Nanobody design against a Cytophagales histidine kinase

The target is a histidine kinase from Cytophagales, possibly a single domain of it: MVDVLYVEDNPNDADIFSRLIRKLNRPITYTVISSGSEAIEYLTGKGRYEQQRTVLPKLVLMDLNLDGVSGFDVVEQARALERTRHIPIVAFSTSDNPNDIKSAYDAGINAYVVKPGSYQETGDVLEKLCDFWLGNNTRTDYK

The starting binder is a nanobody, numbered sequentially along its chain: EVQLVESGGGLVQAGGSLRLSCVASGIAVSRYGFAWYRQPPGNERDWVATIGLRRTKYADSVKGRFTVSRDNAKNTLYLQMNSLEPEDTATYYCWDFEDTIWGQGTLVTVSS

The two are predicted to dock like this:
């Protein structure tokens, strides 16, 4: 079972996430993927993930600015597929540009979070995201 | 039952042009995103371009020289390659977002 899929191609940001997630007061399972094409393979359960059983994340945390296949493309593909259409997707981006925010919502995100400037603030935001999306939010595939 | 068949590769002199085709069956090119990748001899597969539902994006190394497009009537994707350089020598693949399958590839050789 995977609680959080984090799609992020910056190794420093991925490392910060991993350290902060492990500090939370609850056990949260996660996977970090560094490319859009791999993220699509993971979400579809195909390509390099074809030998795995269907393991959909409860939450996708998406950096929209990926080299190659972009995070916008990953979101749009996830919304086009019945298997992934309802997964919560939260954009996690350094951009506060209104056009980027609008484009992300048009692509189909559920929420947009601007990355905080500090390690401590990032930890606070991640805790809130996990509490709401993993704890309070009711998912469509919940039995 | 989804298939992607690349064609149009060949030998071309530096500065020349080629148009690659990716003919899809079992999937409508109008409904999904696709990407072009290339694998230079002895190297890993590199991303070249994406043609998404709303956006097209190119690797820095090919911007201004390569153009992606789709022809919905022929269910075909194109990669137009202009001002070719020896560094563009590779096997070129198309890749679909829906089933994440690869075509068999088409070889492009650019001679100096």
């Amino acid at each position: 079972m995977v609680d959080v899929l984090y799609v992020e191609d910056n190794p420093n940001d991925a490392d910060i996430f991993s350290r902060l997630i492990r500090k939370l007061n609850r056990p949260i399972t996660y996977t970090v993927i560094s490319s859009g094409s791999e993220a699509i393979e993971y979400l579809t359960g195909k390509g390099r993930y074809e030998q795995q059983r269907t393991v959909l994340p409860k939450l996708v945390l998406m950096d929209l600015n990926l080299d190659g296949v972009s995070g916008f493309d990953v979101v749009e593909q996830a919304r086009a597929l019945e298997r992934t259409r309802h997964i919560p997707i939260v954009a996690f981006s350094t951009s506060d540009n209104p056009n980027d925010i609008k484009s992300a919502y048009d692509a189909g995100i559920n929420a947009y979070v601007v990355k905080p400037g500090s390690y401590q603030e990032t930890g606070d935001v991640l805790e809130k995201l996990c509490d709401f999306w993993l704890g309070n939010n009711t998912r469509t595939d919940y039995k | 039952e989804v298939q992607l068949v690349e064609s149009g590769g060949g030998l071309v002199q530096a500065g020349g042009s080629l148009r690659l085709s990716c003919v899809a069956s079992g999937i409508a090119v109008s409904r999904y995103g696709f990407a072009w990748y290339r694998q230079p001899p002895g190297n890993e597969r590199d991303w070249v371009a994406t043609i998404g539902l709303r956006r097209t994006k190119y690797a820095d190394s090919v911007k201004g020289r390569f153009t992606v497009s789709r022809d919905n009537a022929k269910n075909t994707l194109y990669l137009q390659m202009n001002s070719l350089e020896p560094e563009d020598t590779a096997t070129y693949y198309c890749w679909d977002f829906e089933d994440t399958i690869w075509g068999q590839g088409t070889l492009v050789t650019v001679s100096s």

Every structure here, and every gain, loss or tie in binding, is a computed estimate rather than a measurement.

Carrying F97Y, the modelled complex appears less stable than the running best, which is the starting design. F97, in the binder's CDR3, lies against the target's I40, V69, D73 and Q77. Tyrosine adds only a hydroxyl, which may be hard to fit beside the greasy I40 and V69, but the mutant has no reliable pose to confirm this.

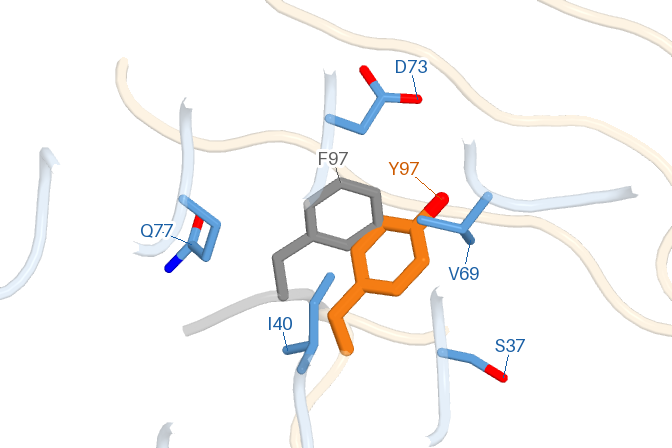
F97Y laid onto the earlier pose near target S37, I40, V69, D73 and Q77, with the old side chain gray, the new one orange and target residues blue. Only one of the repeated predictions is pictured each time, with dashes for its possible hydrogen bonds; the description keeps to bonds found in a majority of the models.

If F97L and D99N are made, the binder is predicted to bind worse. Leucine replaces the aromatic ring, and asparagine removes the charge behind CDR3's salt bridge to target K46. The mutant cannot be placed with confidence, and either swap could be responsible.

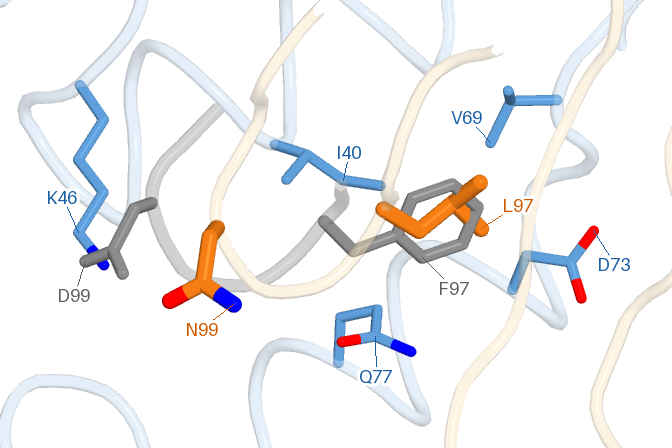
F97L and D99N with target I40, K46, V69, D73 and Q77.

Where K57S and F97M are made, predicted affinity slips. K57, in CDR2, hydrogen-bonds to the backbone of target L66, probably beyond a serine's reach, while methionine trades a rigid ring for a flexible chain. The pose becomes uncertain, and the two effects cannot be separated.

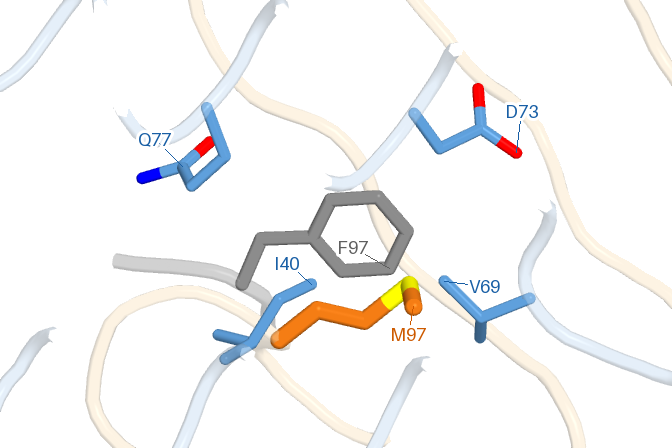
F97M laid onto the earlier pose near target I40, V69, D73 and Q77.

With F97L alone, computed affinity falls, again without a dependable pose. This swap is therefore harmful even with D99 intact. Leucine is still hydrophobic, so the site seems to need phenylalanine's size and flat shape as well.

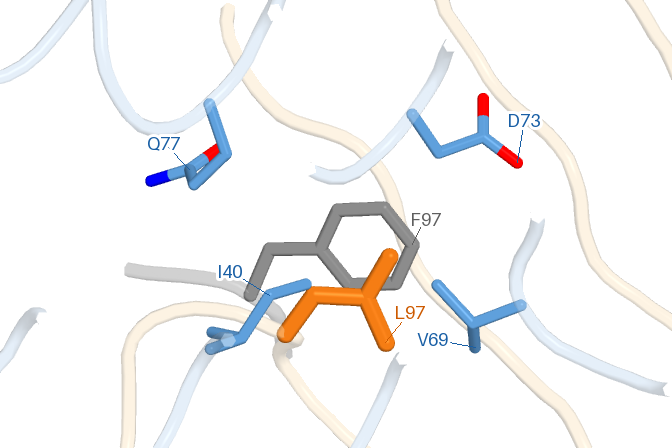
F97L laid onto the earlier pose near target I40, V69, D73 and Q77.

Bottom line on T50V with W95Y: poorer predicted binding. The binder's T50 only grazes target G68, V69 and D73, whereas its W95 rests on a helix at S37, I40 and E41. Tyrosine's smaller ring may cover that helix less well, though the swaps come together and no clear pose emerges.

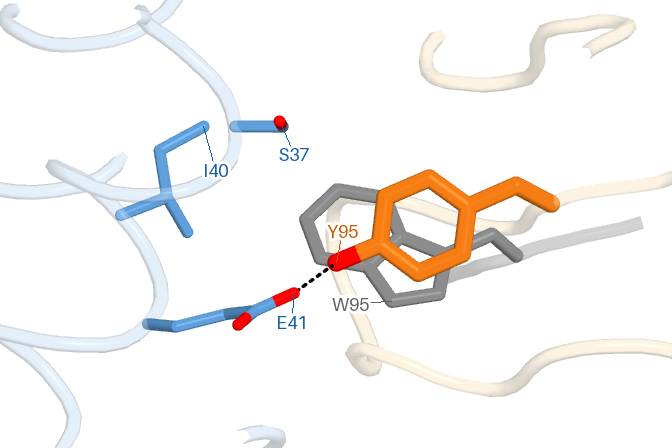
W95Y with target S37, I40 and E41.

Carrying W95N and F97V, the modelled complex appears less stable than the running best. Both CDR3 aromatics that meet target I40 give way to small side chains. The pose is unresolved, but lost hydrophobic cover is a plausible cause.

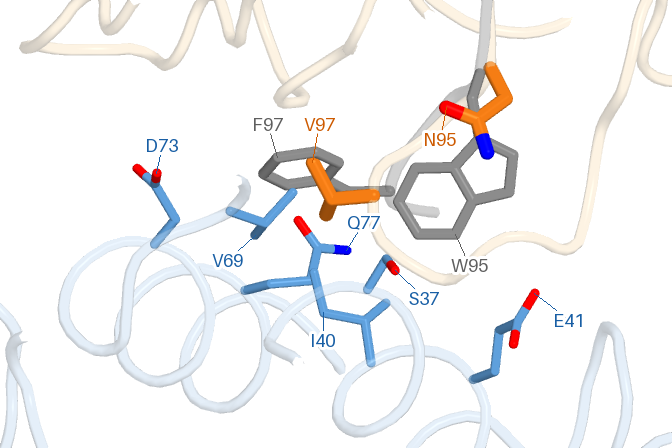
W95N and F97V laid onto the earlier pose near target S37, I40, E41, V69, D73 and Q77.

If Y32S is made, the binder is expected to bind far better, and this mutant becomes the running best. Y32, in CDR1, only brushes target Q77, and the serine makes no lasting contact, so contacts do not explain the gain. Removing the bulky ring may let the neighboring loops settle against the target.

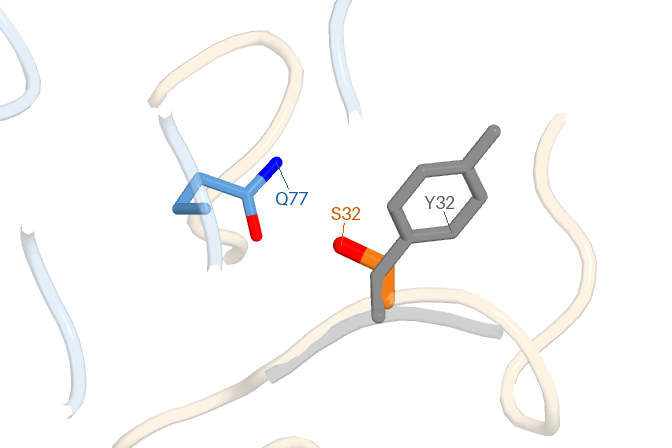
Y32S with target Q77.

Where T50Y and E98Y are made, predicted affinity drops steeply. The binder's T50 skims target G68, V69 and D73, and its E98 skims T44, K46 and Q77. A light contact need not mean spare room: either tyrosine may crowd the interface, and the mutant has no trustworthy pose.

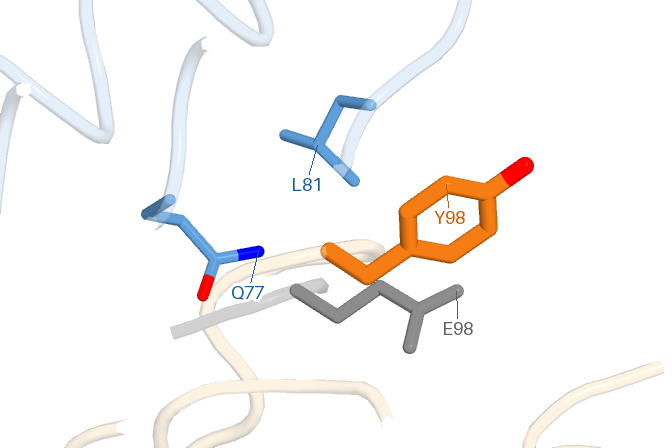
E98Y with target Q77 and L81.

With L53M, computed affinity stays about where it was. This CDR2 side chain shifts its contact from target E76 to Q77, next along the same helix. One patch of packing apparently substitutes for the other, and the leucine is retained.

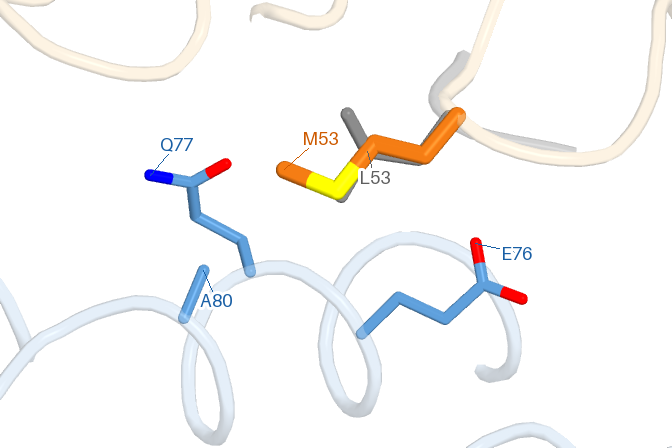
L53M with target E76, Q77 and A80.

Bottom line on D99E: improved predicted binding, and a new running best that also carries Y32S. The aspartate already forms a salt bridge with target K46. Glutamate keeps it and also lies against the lysine, so the extra methylene probably adds packing while preserving the charge pair.

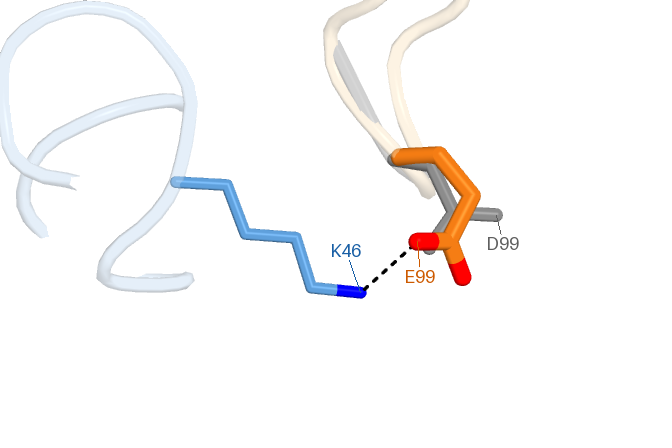
D99E with target K46.

Carrying R54K and F97L, the modelled complex appears far less stable than the running best. In CDR2, K54 keeps the arginine's contact with target E76 and hydrogen-bonds to the backbone of D106. L97 holds on to target I40 and Q77 but loses V69 and D73, and the binder's E99 no longer leans on K46. This fits the earlier cost of F97L alone, although the share due to R54K is unknown.

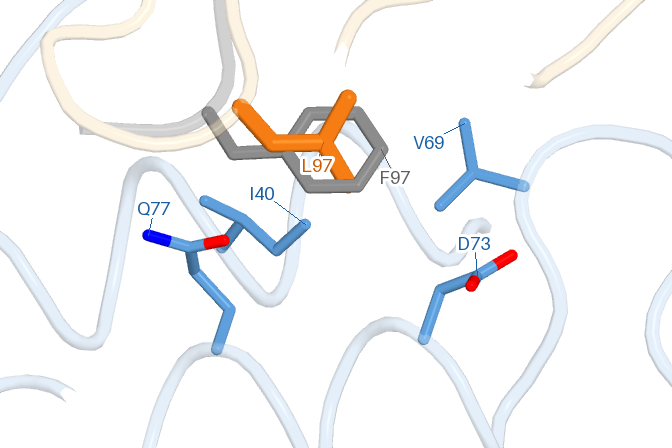
F97L with target I40, V69, D73 and Q77.

If K57N and E98V are made, the binder is predicted to bind better, and both swaps join the running best. By now K57 only grazes target S70, and the asparagine has no consistent contact. V98 turns the glutamate's glancing contacts into packing against target L81, a natural partner for a hydrophobic side chain. Elsewhere, the binder's R31 backbone gains a hydrogen bond to target Q77, its L53 settles against Q77, and its R55 against D73. The valine offers the more visible explanation, but neither swap is tested alone.

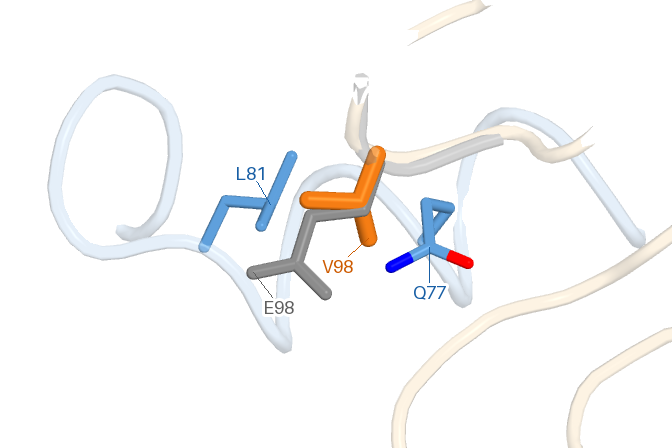
E98V with target Q77 and L81.

Where V98N is made, predicted affinity slips. The asparagine hydrogen-bonds to target Q77 but gives up L81, and the binder's R31 and L53 both lose their hold on Q77. The new polar contact evidently does not repay those losses, which supports a role for the valine.

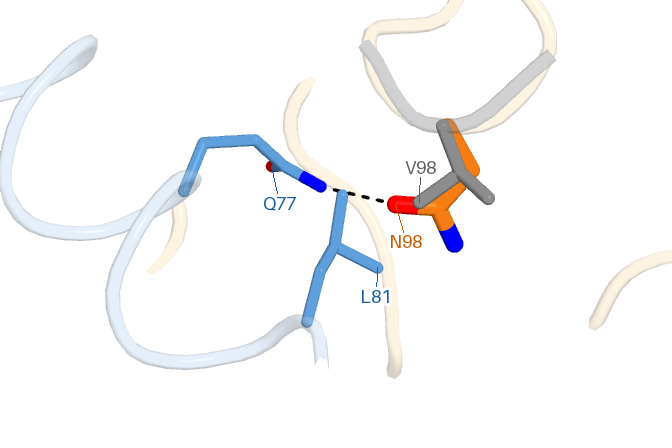
V98N with target Q77 and L81.

With G33Q, computed affinity falls. G33, in CDR1, hydrogen-bonds to target Q77 through its backbone. Glutamine bonds to Q77 and to the backbone of target D73, yet the binder loses the contacts of R31 and L53 with Q77 and of R55 with D73. The added side chain probably keeps the loops from sitting as close to the helix.

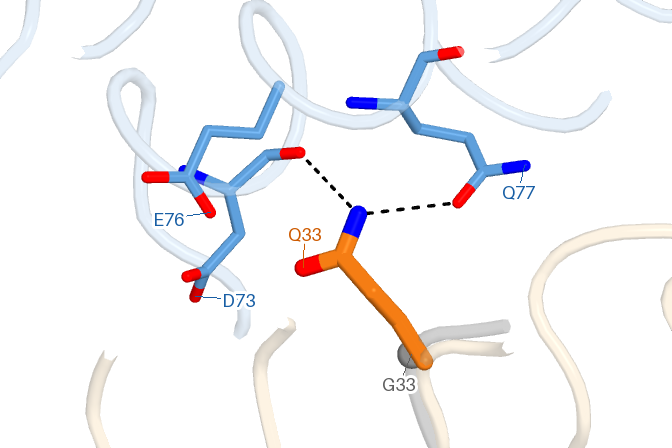
G33Q with target D73, E76 and Q77.

Bottom line on R31K: predicted binding essentially unaffected. This CDR1 residue reaches target Q77 through its backbone, and lysine keeps that hydrogen bond, so the side chain seems to matter little. The arginine stays.

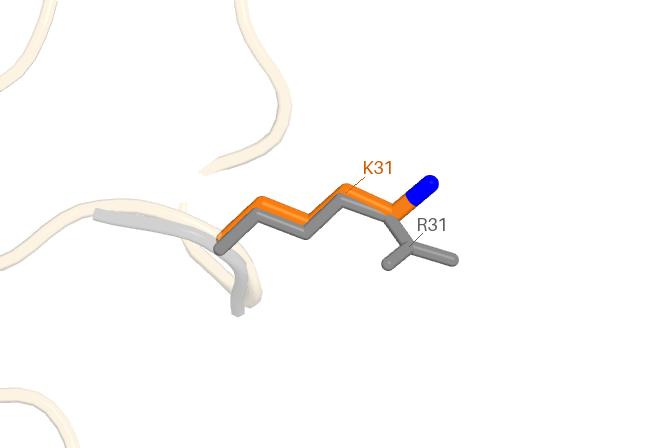
R31K, with no target residue close enough to be drawn.

Carrying L53I, the modelled complex appears less stable than the running best. Isoleucine contacts target E76 in addition to Q77, but the backbone bond from the binder's R31 to Q77 disappears. Since methionine was tolerated here in an earlier background, branching next to the backbone may be what disturbs the fit.

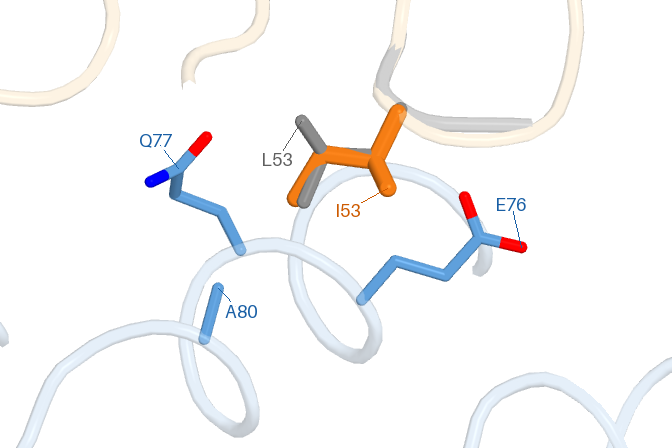
L53I with target E76, Q77 and A80.

If R31Y and S32A are made, the binder is expected to bind about equally well, so neither is kept. Y31 only brushes target Q77 in place of the backbone hydrogen bond, and A32 touches it as lightly as the serine does. That bond alone thus seems dispensable, unless one swap offsets the other.

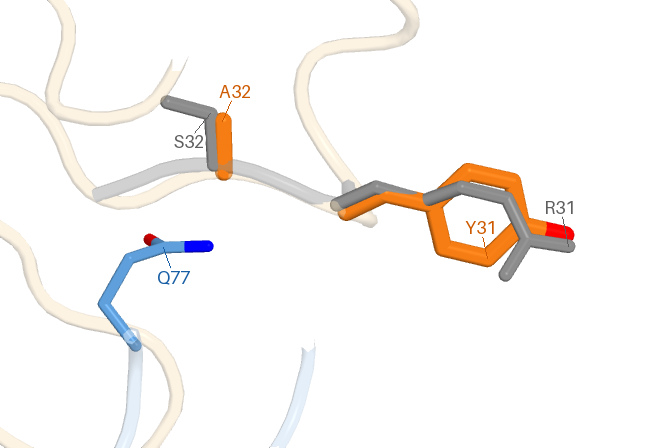
R31Y and S32A with target Q77.

The best design overall carries Y32S, K57N, E98V and D99E, has a confidently modelled interface, and is predicted to bind far better than the start: EVQLVESGGGLVQAGGSLRLSCVASGIAVSRSGFAWYRQPPGNERDWVATIGLRRTNYADSVKGRFTVSRDNAKNTLYLQMNSLEPEDTATYYCWDFVETIWGQGTLVTVSS

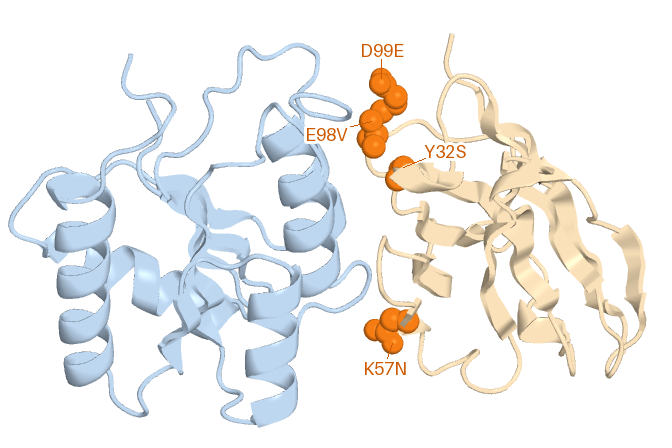
The whole final complex, with the target pale blue, the binder pale orange and the side chains that differ from the start as orange spheres.

The predictions favor a binder whose CDR3 carries the interface. W95 covers the target's S37, I40 and E41, and F97 covers I40, V69 and Q77; every mutant that replaces either fares worse, though only F97 is changed alone. Beside them, the target appears to prefer a compact hydrophobic residue at binder position 98 against L81, and glutamate over aspartate at 99 against K46. The binder's T100, never varied, contacts target E41, K46 and the backbone of G47.

Around that core, the binder's framework W47 rests on target G68, while its R54 and R55 lie along the helix bearing F72, D73 and E76, with R55 forming a salt bridge to E76. None of these is tested in isolation. Near target Q77, the predictions favor serine or perhaps alanine at binder position 32, glycine at 33, and leucine or methionine at 53, while 31 is permissive. They argue against tyrosine at 32, isoleucine at 53, the pair of tyrosines at 50 and 98, and polar side chains at 33 or 98 that gain a hydrogen bond at the expense of the surrounding packing.